# Shaping an antibody interface on a cyanobacterial sensor kinase

A leucine on a β-strand marks this site, and every heavy-chain CDR of the starting antibody Fv reaches it. The target is a two-component sensor histidine kinase from Cyanophyceae, possibly just one domain of it. All structures here, and the outcomes judged from their interfaces, are computed rather than measured.

Target: MSRFLYETSISYKGYLIIPFLLARMGGQMIYSYALLAEEGYKNDLHKAINPSEICSNNLKEMIKIAQQHINEQEKSSDLEKNDYFEERYTYQNNLIIIHQEYQKCFYDHYPPNELRNIAAPTLFLDANDCMNWIQQKLSRHQVKWA

Starting Fv: VH: DVQLQESGPSLVKPSQTLSLTCSVTGDSVDSNAYSWIRKFPGNRLEYMGYVYLGEGTYYNPSLKSRISITRDTSKNQYYLDLNSVTTEDTATYYCANHFLEYWGQGTLVTVSA VL: DIVLTQSPATLSVTPGNSVSLSCRASQSVGNFLHWYQQKSHESPRLLIKAASELASGIPSRFSGSGSGTDFTLSINSVETEDFGMYFCQQGRRLPLTFGGGTKLEIK

In silico complex, binder last:
């Protein structure tokens, strides 16, 4: 089953770069990528699929291409400063992003093959409470944290 | 060994929707991106777009909002819908994998009153 | 869009002779340049992938060279089954684009 490669994602200038394998032919791979933006739908690149429209057969090159596209979108440097995507984890190929803002904690949850946030709209006092709730919701056989 | 087969009508009236099906064997439409290409009279080839993972599609800007490419992984098929066709959409339509290594036989679709 | 310009448009050759077909890209495509053969009433057949890699089942008389913007398909000792259309296609940028083709015909 095909999926987003959340474990290879890179946080960059307020975006999360999420590679995926677009096609295989023998030993040849073609990669693509998706973006999440910290501003969500206010940013036209949120959930964009390969907005650079460049194909690559190398995962590291694909990430560099995505970074260059992000660089070309900025006329002002005001967006270089926070790590909105820094606290993120994979679990059974799901992506979980933890947010601690002021005195509240919440999360985003993306399934393996779909960039649809399925997180419950629940607020927690701290990250530990948030993580315990997520683990209870998702089953506890194997948990891998990024 | 991947095999692709186009199916659908050979004649469509102007302003209607052209709808084609591609049946794939030897590979899963869920494991690779799959594409539509058309060849106009006069041997010009045009890449139309692909469908793949999640809501991931790509459409050639030349087709604007007229094109939709979808898939049904349970049937191992993917589909082309081209809305509001004109005689300029008369072409042989091919399905292919994203590397354009495996192509269907092609199906001629004529748009005529 | 990346424009691929193929030359010549038509190439007449006597079987047994060798030919070269040219494809020029309007901007660099690296080695993401592929060659296809299409005979009348058939679908395209991949000959060369990634500028120079022979596709599975393709005779060794076919070869490809070039990178960036200038590419060549060579056919050593043309055989009667080689006549038909030849297209280049770039896979570096979306939309994928094709050249206008070179028709290889018997002299």
């Amino acid at each position: 089953m095909s999926r987003f490669l959340y474990e290879t994602s890179i946080s960059y200038k307020g975006y999360l770069i999420i590679p995926f394998l677009l096609a295989r032919m023998g030993g040849q791979m073609i990669y693509s990528y998706a973006l999440l933006a910290e501003e969500g739908y206010k940013n036209d690149l949120h959930k964009a699929i390969n907005p650079s429209e460049i194909c690559s057969n190398n995962l590291k090159e694909m990430i560099k291409i995505a970074q260059q596209h992000i660089n070309e979108q900025e006329k002002s440097s005001d967006l270089e400063k926070n790590d909105y995507f820094e606290e993120r984890y994979t679990y059974q190929n799901n992506l979980i992003i933890i947010h601690q803002e002021y005195q509240k904690c919440f999360y985003d949850h993306y399934p393996p093959n779909e960039l649809r946030n399925i997180a419950a709209p629940t607020l927690f006092l701290d990250a530990n409470d948030c993580m315990n709730w997520i683990q209870q919701k998702l089953s506890r056989h194997q948990v891998k944290w990024a | 060994d991947v095999q692709l087969q186009e199916s659908g009508p050979s004649l469509v009236k102007p302003s209607q929707t052209l709808s084609l099906t591609c049946s794939v064997t030897g590979d899963s439409v869920d494991s690779n991106a799959y594409s539509w290409i058309r060849k106009f009279p006069g041997n010009r080839l045009e890449y139309m777009g692909y469908v793949y993972l999640g809501e991931g599609t790509y459409y050639n800007p030349s087709l604007k909002s007229r094109i939709s490419i979808t898939r049904d992984t349970s049937k191992n098929q993917y589909y082309l819908d081209l809305n509001s066709v004109t005689t300029e959409d008369t072409a042989t339509y091919y399905c292919a994998n994203h590397f354009l290594e495996y192509w269907g036989q092609g199906t001629l679709v004529t748009v005529s009153a | 869009d990346i424009v691929l310009t193929q030359s010549p448009a038509t190439l007449s050759v006597t079987p047994g002779n060798s030919v070269s077909l040219s494809c020029r890209a309007s901007q660099s495509v690296g080695n993401f340049l592929h060659w296809y053969q299409q005979k009348s009433h058939e679908s395209p057949r991949l000959l060369i992938k990634a500028a120079s890699e022979l596709a599975s089942g393709i005779p060794s008389r076919f070869s490809g060279s070039g990178s960036g913007t200038d590419f060549t398909l060579s056919i050593n000792s043309v055989e009667t089954e080689d006549f038909g259309m030849y297209f280049c296609q770039q896979g570096r940028r979306l939309p994928l684009t094709f050249g206008g083709g070179t028709k290889l015909e018997i002299k």

H: and L: mark the binder's heavy and light chains, and unprefixed residues belong to the target. Numbering is sequential along each chain.

At the outset, CDR-H2 lies against Phe4 and Phe20, CDR-H3 covers Leu22 through Met25, and CDR-L3 pairs with the backbone of Glu53 and Cys55. This design is the first running best.

## Step 1

Threonine in place of H:Asp30, serine in place of H:Leu53 and lysine in place of L:Arg93 make the modelled interface deteriorate sharply. Originally, the aspartate hydrogen-bonds to Ser2, the leucine rests against Phe4 and Phe20, and the arginine lies along Ile54. The variant cannot be placed reliably, so its contacts offer no explanation.

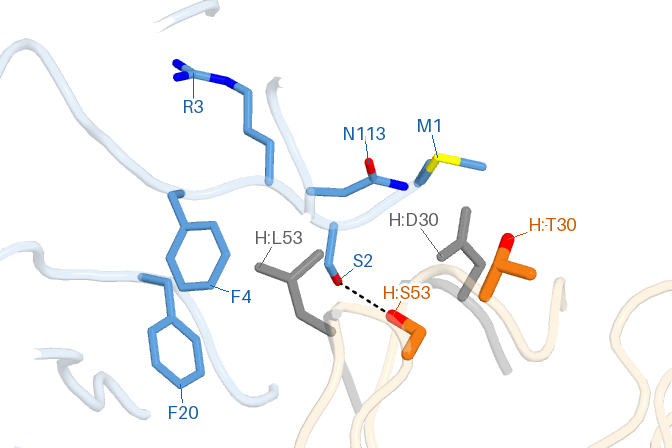
Serine in place of H:Leu53 and threonine in place of H:Asp30 near Ser2, Phe4 and Phe20, with old side chains gray, new ones orange and target residues blue. Only one of the repeated predictions is pictured each time, with dashes for its possible hydrogen bonds; only those that persist from model to model count as bonds in the text.

## Step 2

Histidine in place of H:Ser31, with asparagine in place of H:Gly54, is predicted to diminish binding greatly. The serine has no steady partner, while the glycine bonds backbone to backbone with Asn113. Without a trustworthy pose for the variant, neither change can be singled out.

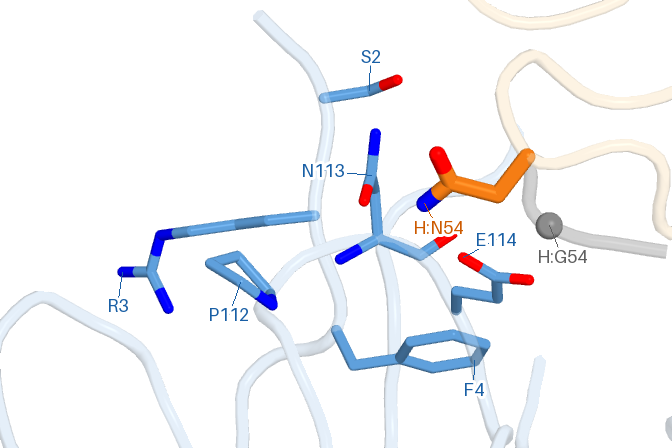
Asparagine in place of H:Gly54, overlaid on the earlier pose near Phe4 and Asn113.

## Step 3

With threonine in place of H:Asp30 and arginine in place of H:Tyr58, the modelled interface deteriorates badly. The original residues engage Ser2 and Glu53 respectively, and the new arrangement is uncertain. H:Thr30 also appears in step 1, which makes it suspect, but it is never tested alone.

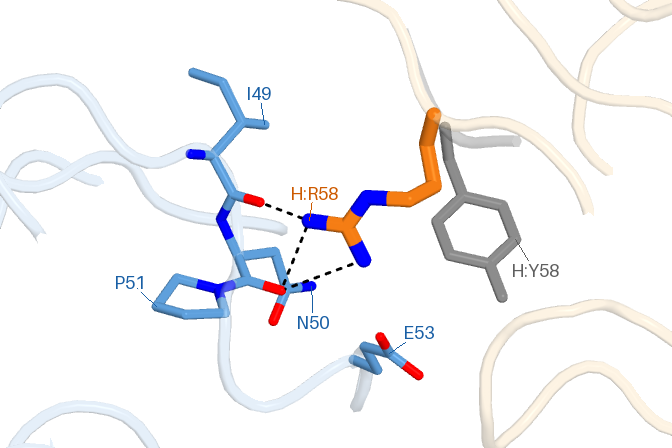
Arginine in place of H:Tyr58, near Ile49 and Glu53.

## Step 4

Isoleucine in place of H:Asn32, valine in place of H:Leu53 and asparagine in place of L:Leu94 are predicted to diminish binding. The latter two keep their predecessors' contacts. H:Ile32 trades a hydrogen bond to the Arg24 backbone for packing along Leu22 to Arg24, and H:Tyr52 loses its bond to the Leu21 backbone. The gains apparently fail to repay these losses, and the starting design remains the running best.

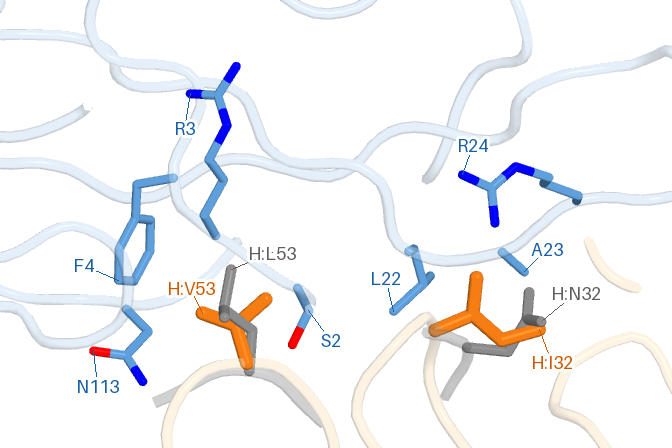
Valine in place of H:Leu53 and isoleucine in place of H:Asn32, with Phe4, Leu22 and Arg24.

## Step 5

Given phenylalanine in place of H:His98 and valine in place of H:Phe99, the modelled interface improves. H:Phe98 sits on Leu22, where a nonpolar ring plausibly suits better than histidine. H:Val99 keeps only Met25 from a footprint that extended to Gln28 and Ile30, and CDR-H1 loses hydrogen bonds to the strand, so contacts alone do not explain the gain. Both changes enter the running best.

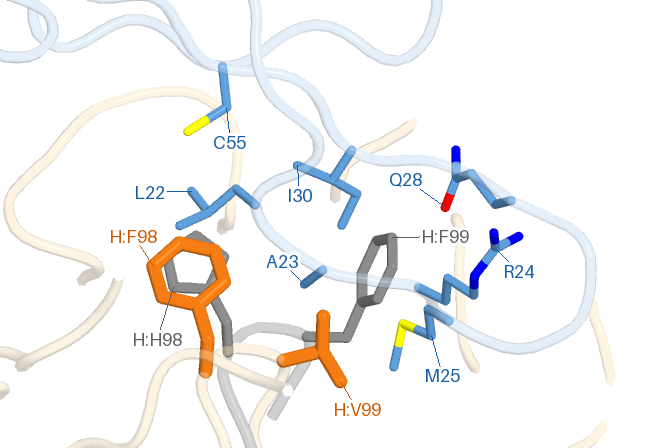
Valine in place of H:Phe99 and phenylalanine in place of H:His98, beside Leu22, Met25 and Ile30.

## Step 6

Asparagine in place of H:Tyr52, methionine in place of H:Gly54 and tyrosine in place of H:Gly56 are predicted to boost binding. H:Asn52 gives up the old ring's packing and only grazes Phe20. H:Met54 loses the glycine's backbone bond but spreads over Ser2, Arg3, Phe4, Phe20 and Asn113, partly taking over from H:Leu53. H:Tyr56, at a previously idle position, meets Phe4 and Ile49 and hydrogen-bonds to the Leu115 backbone. Better coverage of this hydrophobic patch is the likely benefit, and all three changes are carried forward.

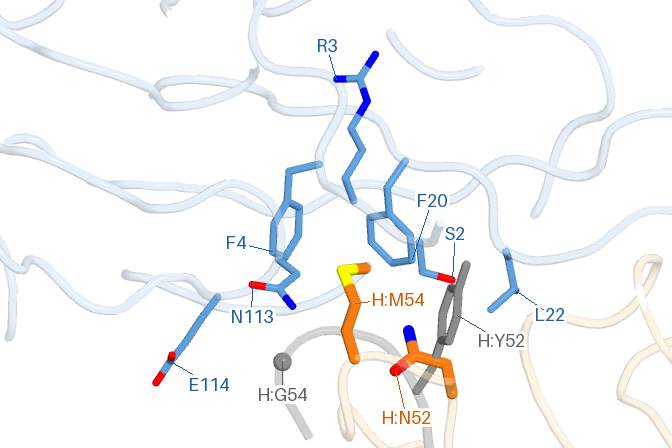
Methionine in place of H:Gly54 and asparagine in place of H:Tyr52, with Phe4, Phe20 and Asn113.

## Step 7

With leucine in place of H:Tyr56, tryptophan in place of H:Phe98 and glutamate in place of L:Asn31, the modelled interface deteriorates severely. Leucine still reaches Phe4 and Ile49, and adds Phe20, but its side chain cannot bond to Leu115. Tryptophan extends to Ile30 and Cys55, while glutamate loses a faint touch on Asn57. The missing hydrogen bond may matter more than the extra packing.

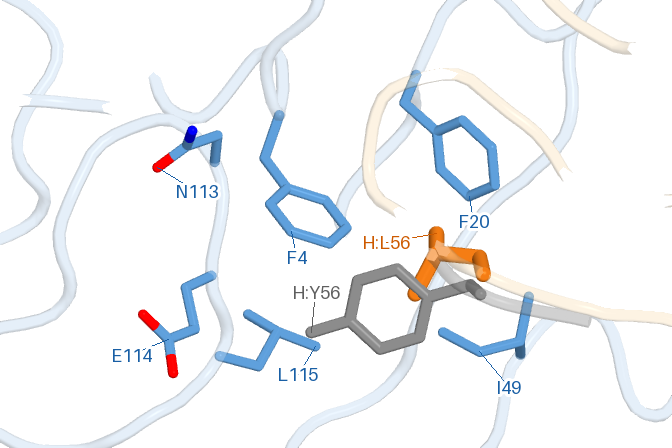
Leucine in place of H:Tyr56, among Phe4, Ile49 and Leu115.

## Step 8

Lysine in place of H:Leu53, valine in place of H:Tyr58 and aspartate in place of H:Glu101 are predicted to diminish binding markedly. Packing against Ser2 fades at H:53, and the shorter residues lose marginal contacts with Glu53 and the Met25 region respectively. Such small losses hardly account for so large a drop.

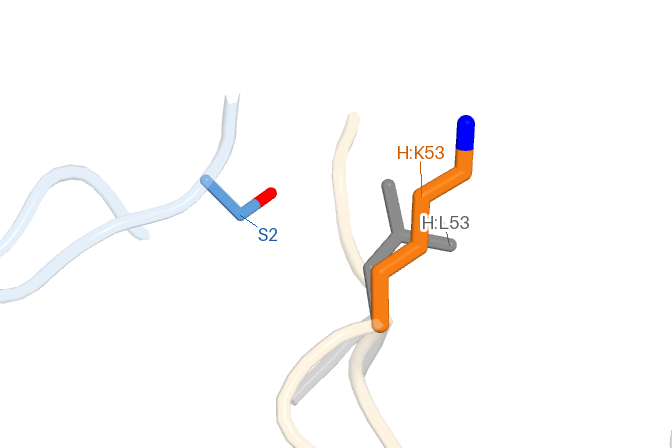
Lysine in place of H:Leu53, next to Ser2.

## Step 9

Isoleucine in place of H:Met54, leucine in place of L:His34 and tryptophan in place of L:Gly91 leave predicted binding essentially unchanged. Isoleucine holds Phe4 and Phe20 but releases Arg3 and Asn113. L:Leu34 leaves Met25, which L:Trp91 now covers along with Ile30 and Cys55. Hydrogen bonds form to Arg24 as the one to Leu115 disappears. Gains and losses seem to cancel, and the changes are not kept.

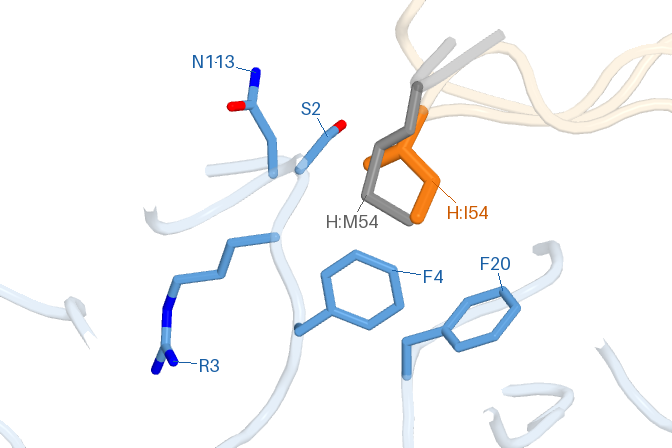
Isoleucine in place of H:Met54, with Ser2, Phe4 and Phe20.

## Step 10

After arginine in place of H:Met54, glutamine in place of L:Lys49 and isoleucine in place of L:Arg93, the modelled interface deteriorates steeply. H:Arg54 hydrogen-bonds to Ser2 but brings a charge against Phe4 and Phe20, where shedding water could be costly. L:Gln49 retains Met25, whereas L:Ile93 largely slips off Ile54, another possible contributor.

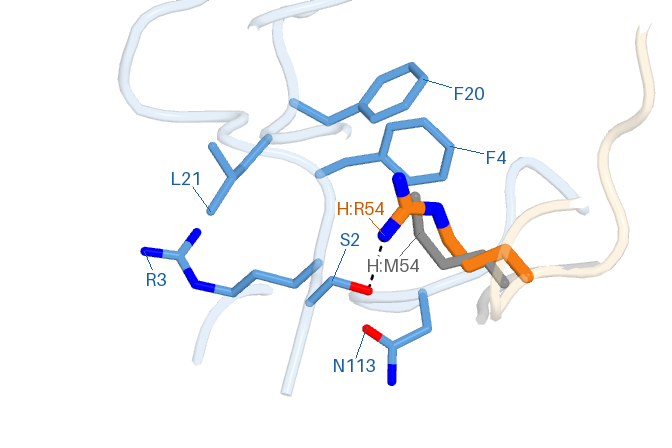
Arginine in place of H:Met54, beside Ser2, Phe4, Phe20 and Asn113.

## Step 11

Arginine in place of both H:Tyr50 and H:Tyr56, plus tyrosine in place of L:Phe32, is predicted to diminish binding heavily. In the running best, H:Tyr50 covers Leu22, H:Tyr56 covers Phe4 and Ile49, and L:Phe32 leans on Ser56 and Asn57. Charges probably suit the hydrophobic spots poorly, though no dependable pose emerges to support this.

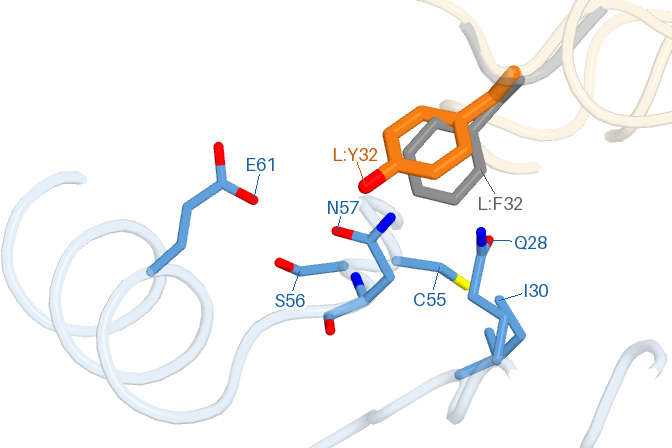
Tyrosine in place of L:Phe32, superimposed on the earlier pose near Ser56 and Asn57.

## Step 12

With aspartate in place of H:Asn32, serine in place of H:Leu53 and glycine in place of H:Glu55, the modelled interface improves. H:Ser53 turns packing against Ser2 into a hydrogen bond. H:Asp32 only brushes the strand, perhaps attracted by Arg24, and H:55 has no steady contact before or after. The same serine belonged to the losing set in step 1; it may fit now because H:Met54 covers the phenylalanines, although its companion changes differ too. All three join the running best.

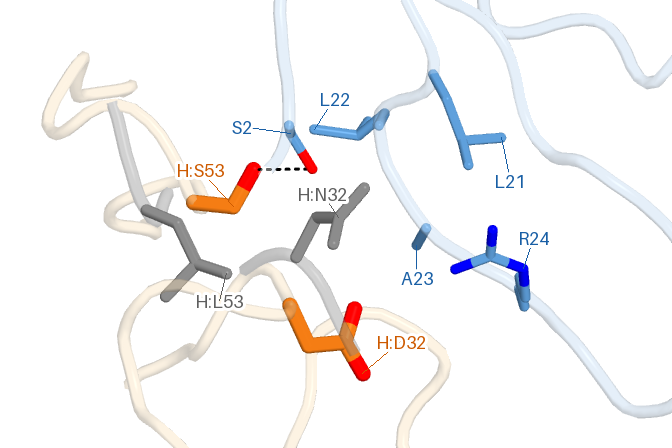
Aspartate in place of H:Asn32 and serine in place of H:Leu53, with Ser2, Leu22 and Arg24.

## Step 13

Asparagine in place of H:Tyr56, glutamine in place of L:Asn31 and methionine in place of L:Arg92 are predicted to diminish binding substantially. H:Asn56 keeps Ile49 but loses Phe4 and the Leu115 bond, and L:Gln31 no longer skims Asn57. L:Met92 preserves backbone pairing with Cys55 while forfeiting arginine's side-chain bond to it and the Glu61 salt bridge. Losses at either H:56 or L:92 could explain the result.

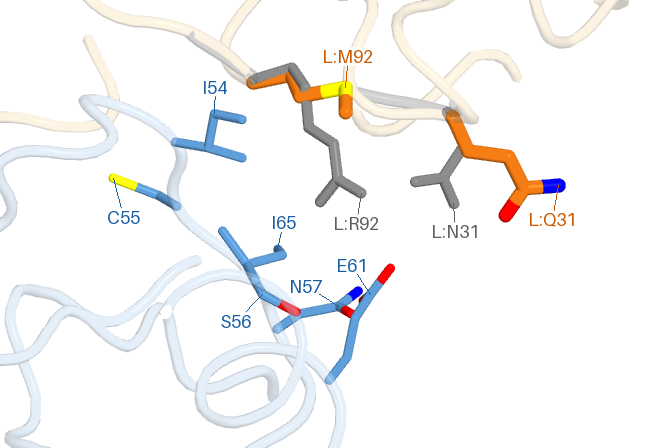
Methionine in place of L:Arg92 and glutamine in place of L:Asn31, near Cys55, Asn57 and Glu61.

## Step 14

Tyrosine in place of H:Val99, glutamate in place of L:His34 and asparagine in place of L:Leu94 make the modelled interface deteriorate greatly. The old contacts with Met25 and Glu53 survive, and tyrosine adds Ala23 and Ile30, so lost contacts are not the explanation. A carboxylate against nonpolar Met25 is one possible cost.

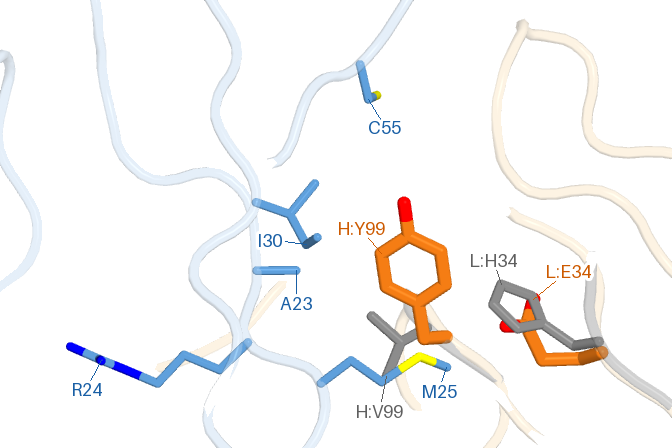
Tyrosine in place of H:Val99 and glutamate in place of L:His34, around Ala23, Met25 and Ile30.

## What this target wants

The overall best is the design from step 12, which combines the changes of steps 5, 6 and 12 and is predicted to bind far better than the start.

Final Fv: VH: DVQLQESGPSLVKPSQTLSLTCSVTGDSVDSDAYSWIRKFPGNRLEYMGYVNSMGYTYYNPSLKSRISITRDTSKNQYYLDLNSVTTEDTATYYCANFVLEYWGQGTLVTVSA VL: DIVLTQSPATLSVTPGNSVSLSCRASQSVGNFLHWYQQKSHESPRLLIKAASELASGIPSRFSGSGSGTDFTLSINSVETEDFGMYFCQQGRRLPLTFGGGTKLEIK

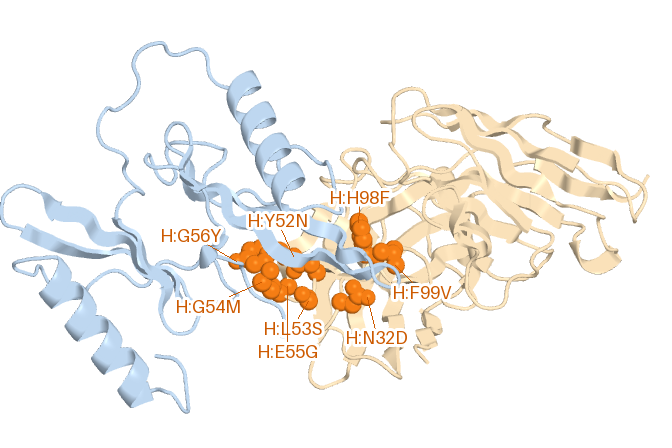
The final complex, with the target pale blue, the binder pale orange and side chains that differ from the start as orange spheres.

The predictions favor uncharged, largely hydrophobic cover for Phe4, Phe20 and Ile49. Methionine serves at H:54, with isoleucine a possible alternative, and tyrosine at H:56 both packs and bonds to the Leu115 backbone. Alongside these, a small polar residue at H:53 can bond to Ser2. On the strand, they favor aromatic rings at H:50 and H:98 against Leu22, and a compact valine at H:99 against Met25, which L:His34 and L:Lys49 also flank.

In the light chain, the favored arrangement keeps L:Phe32 against Ser56 and Asn57, L:Arg93 along Ile54 and L:Arg92 bridging to Glu61, with the CDR-L3 backbone paired to Glu53 and Cys55.

Because the changes come in groups, each single-position preference is an inference. Within that limit, the predictions argue against putting new charges on the hydrophobic patches, giving up the polar bonds of H:Tyr56 or L:Arg92, and enlarging CDR-H3 side chains merely to touch more of the target.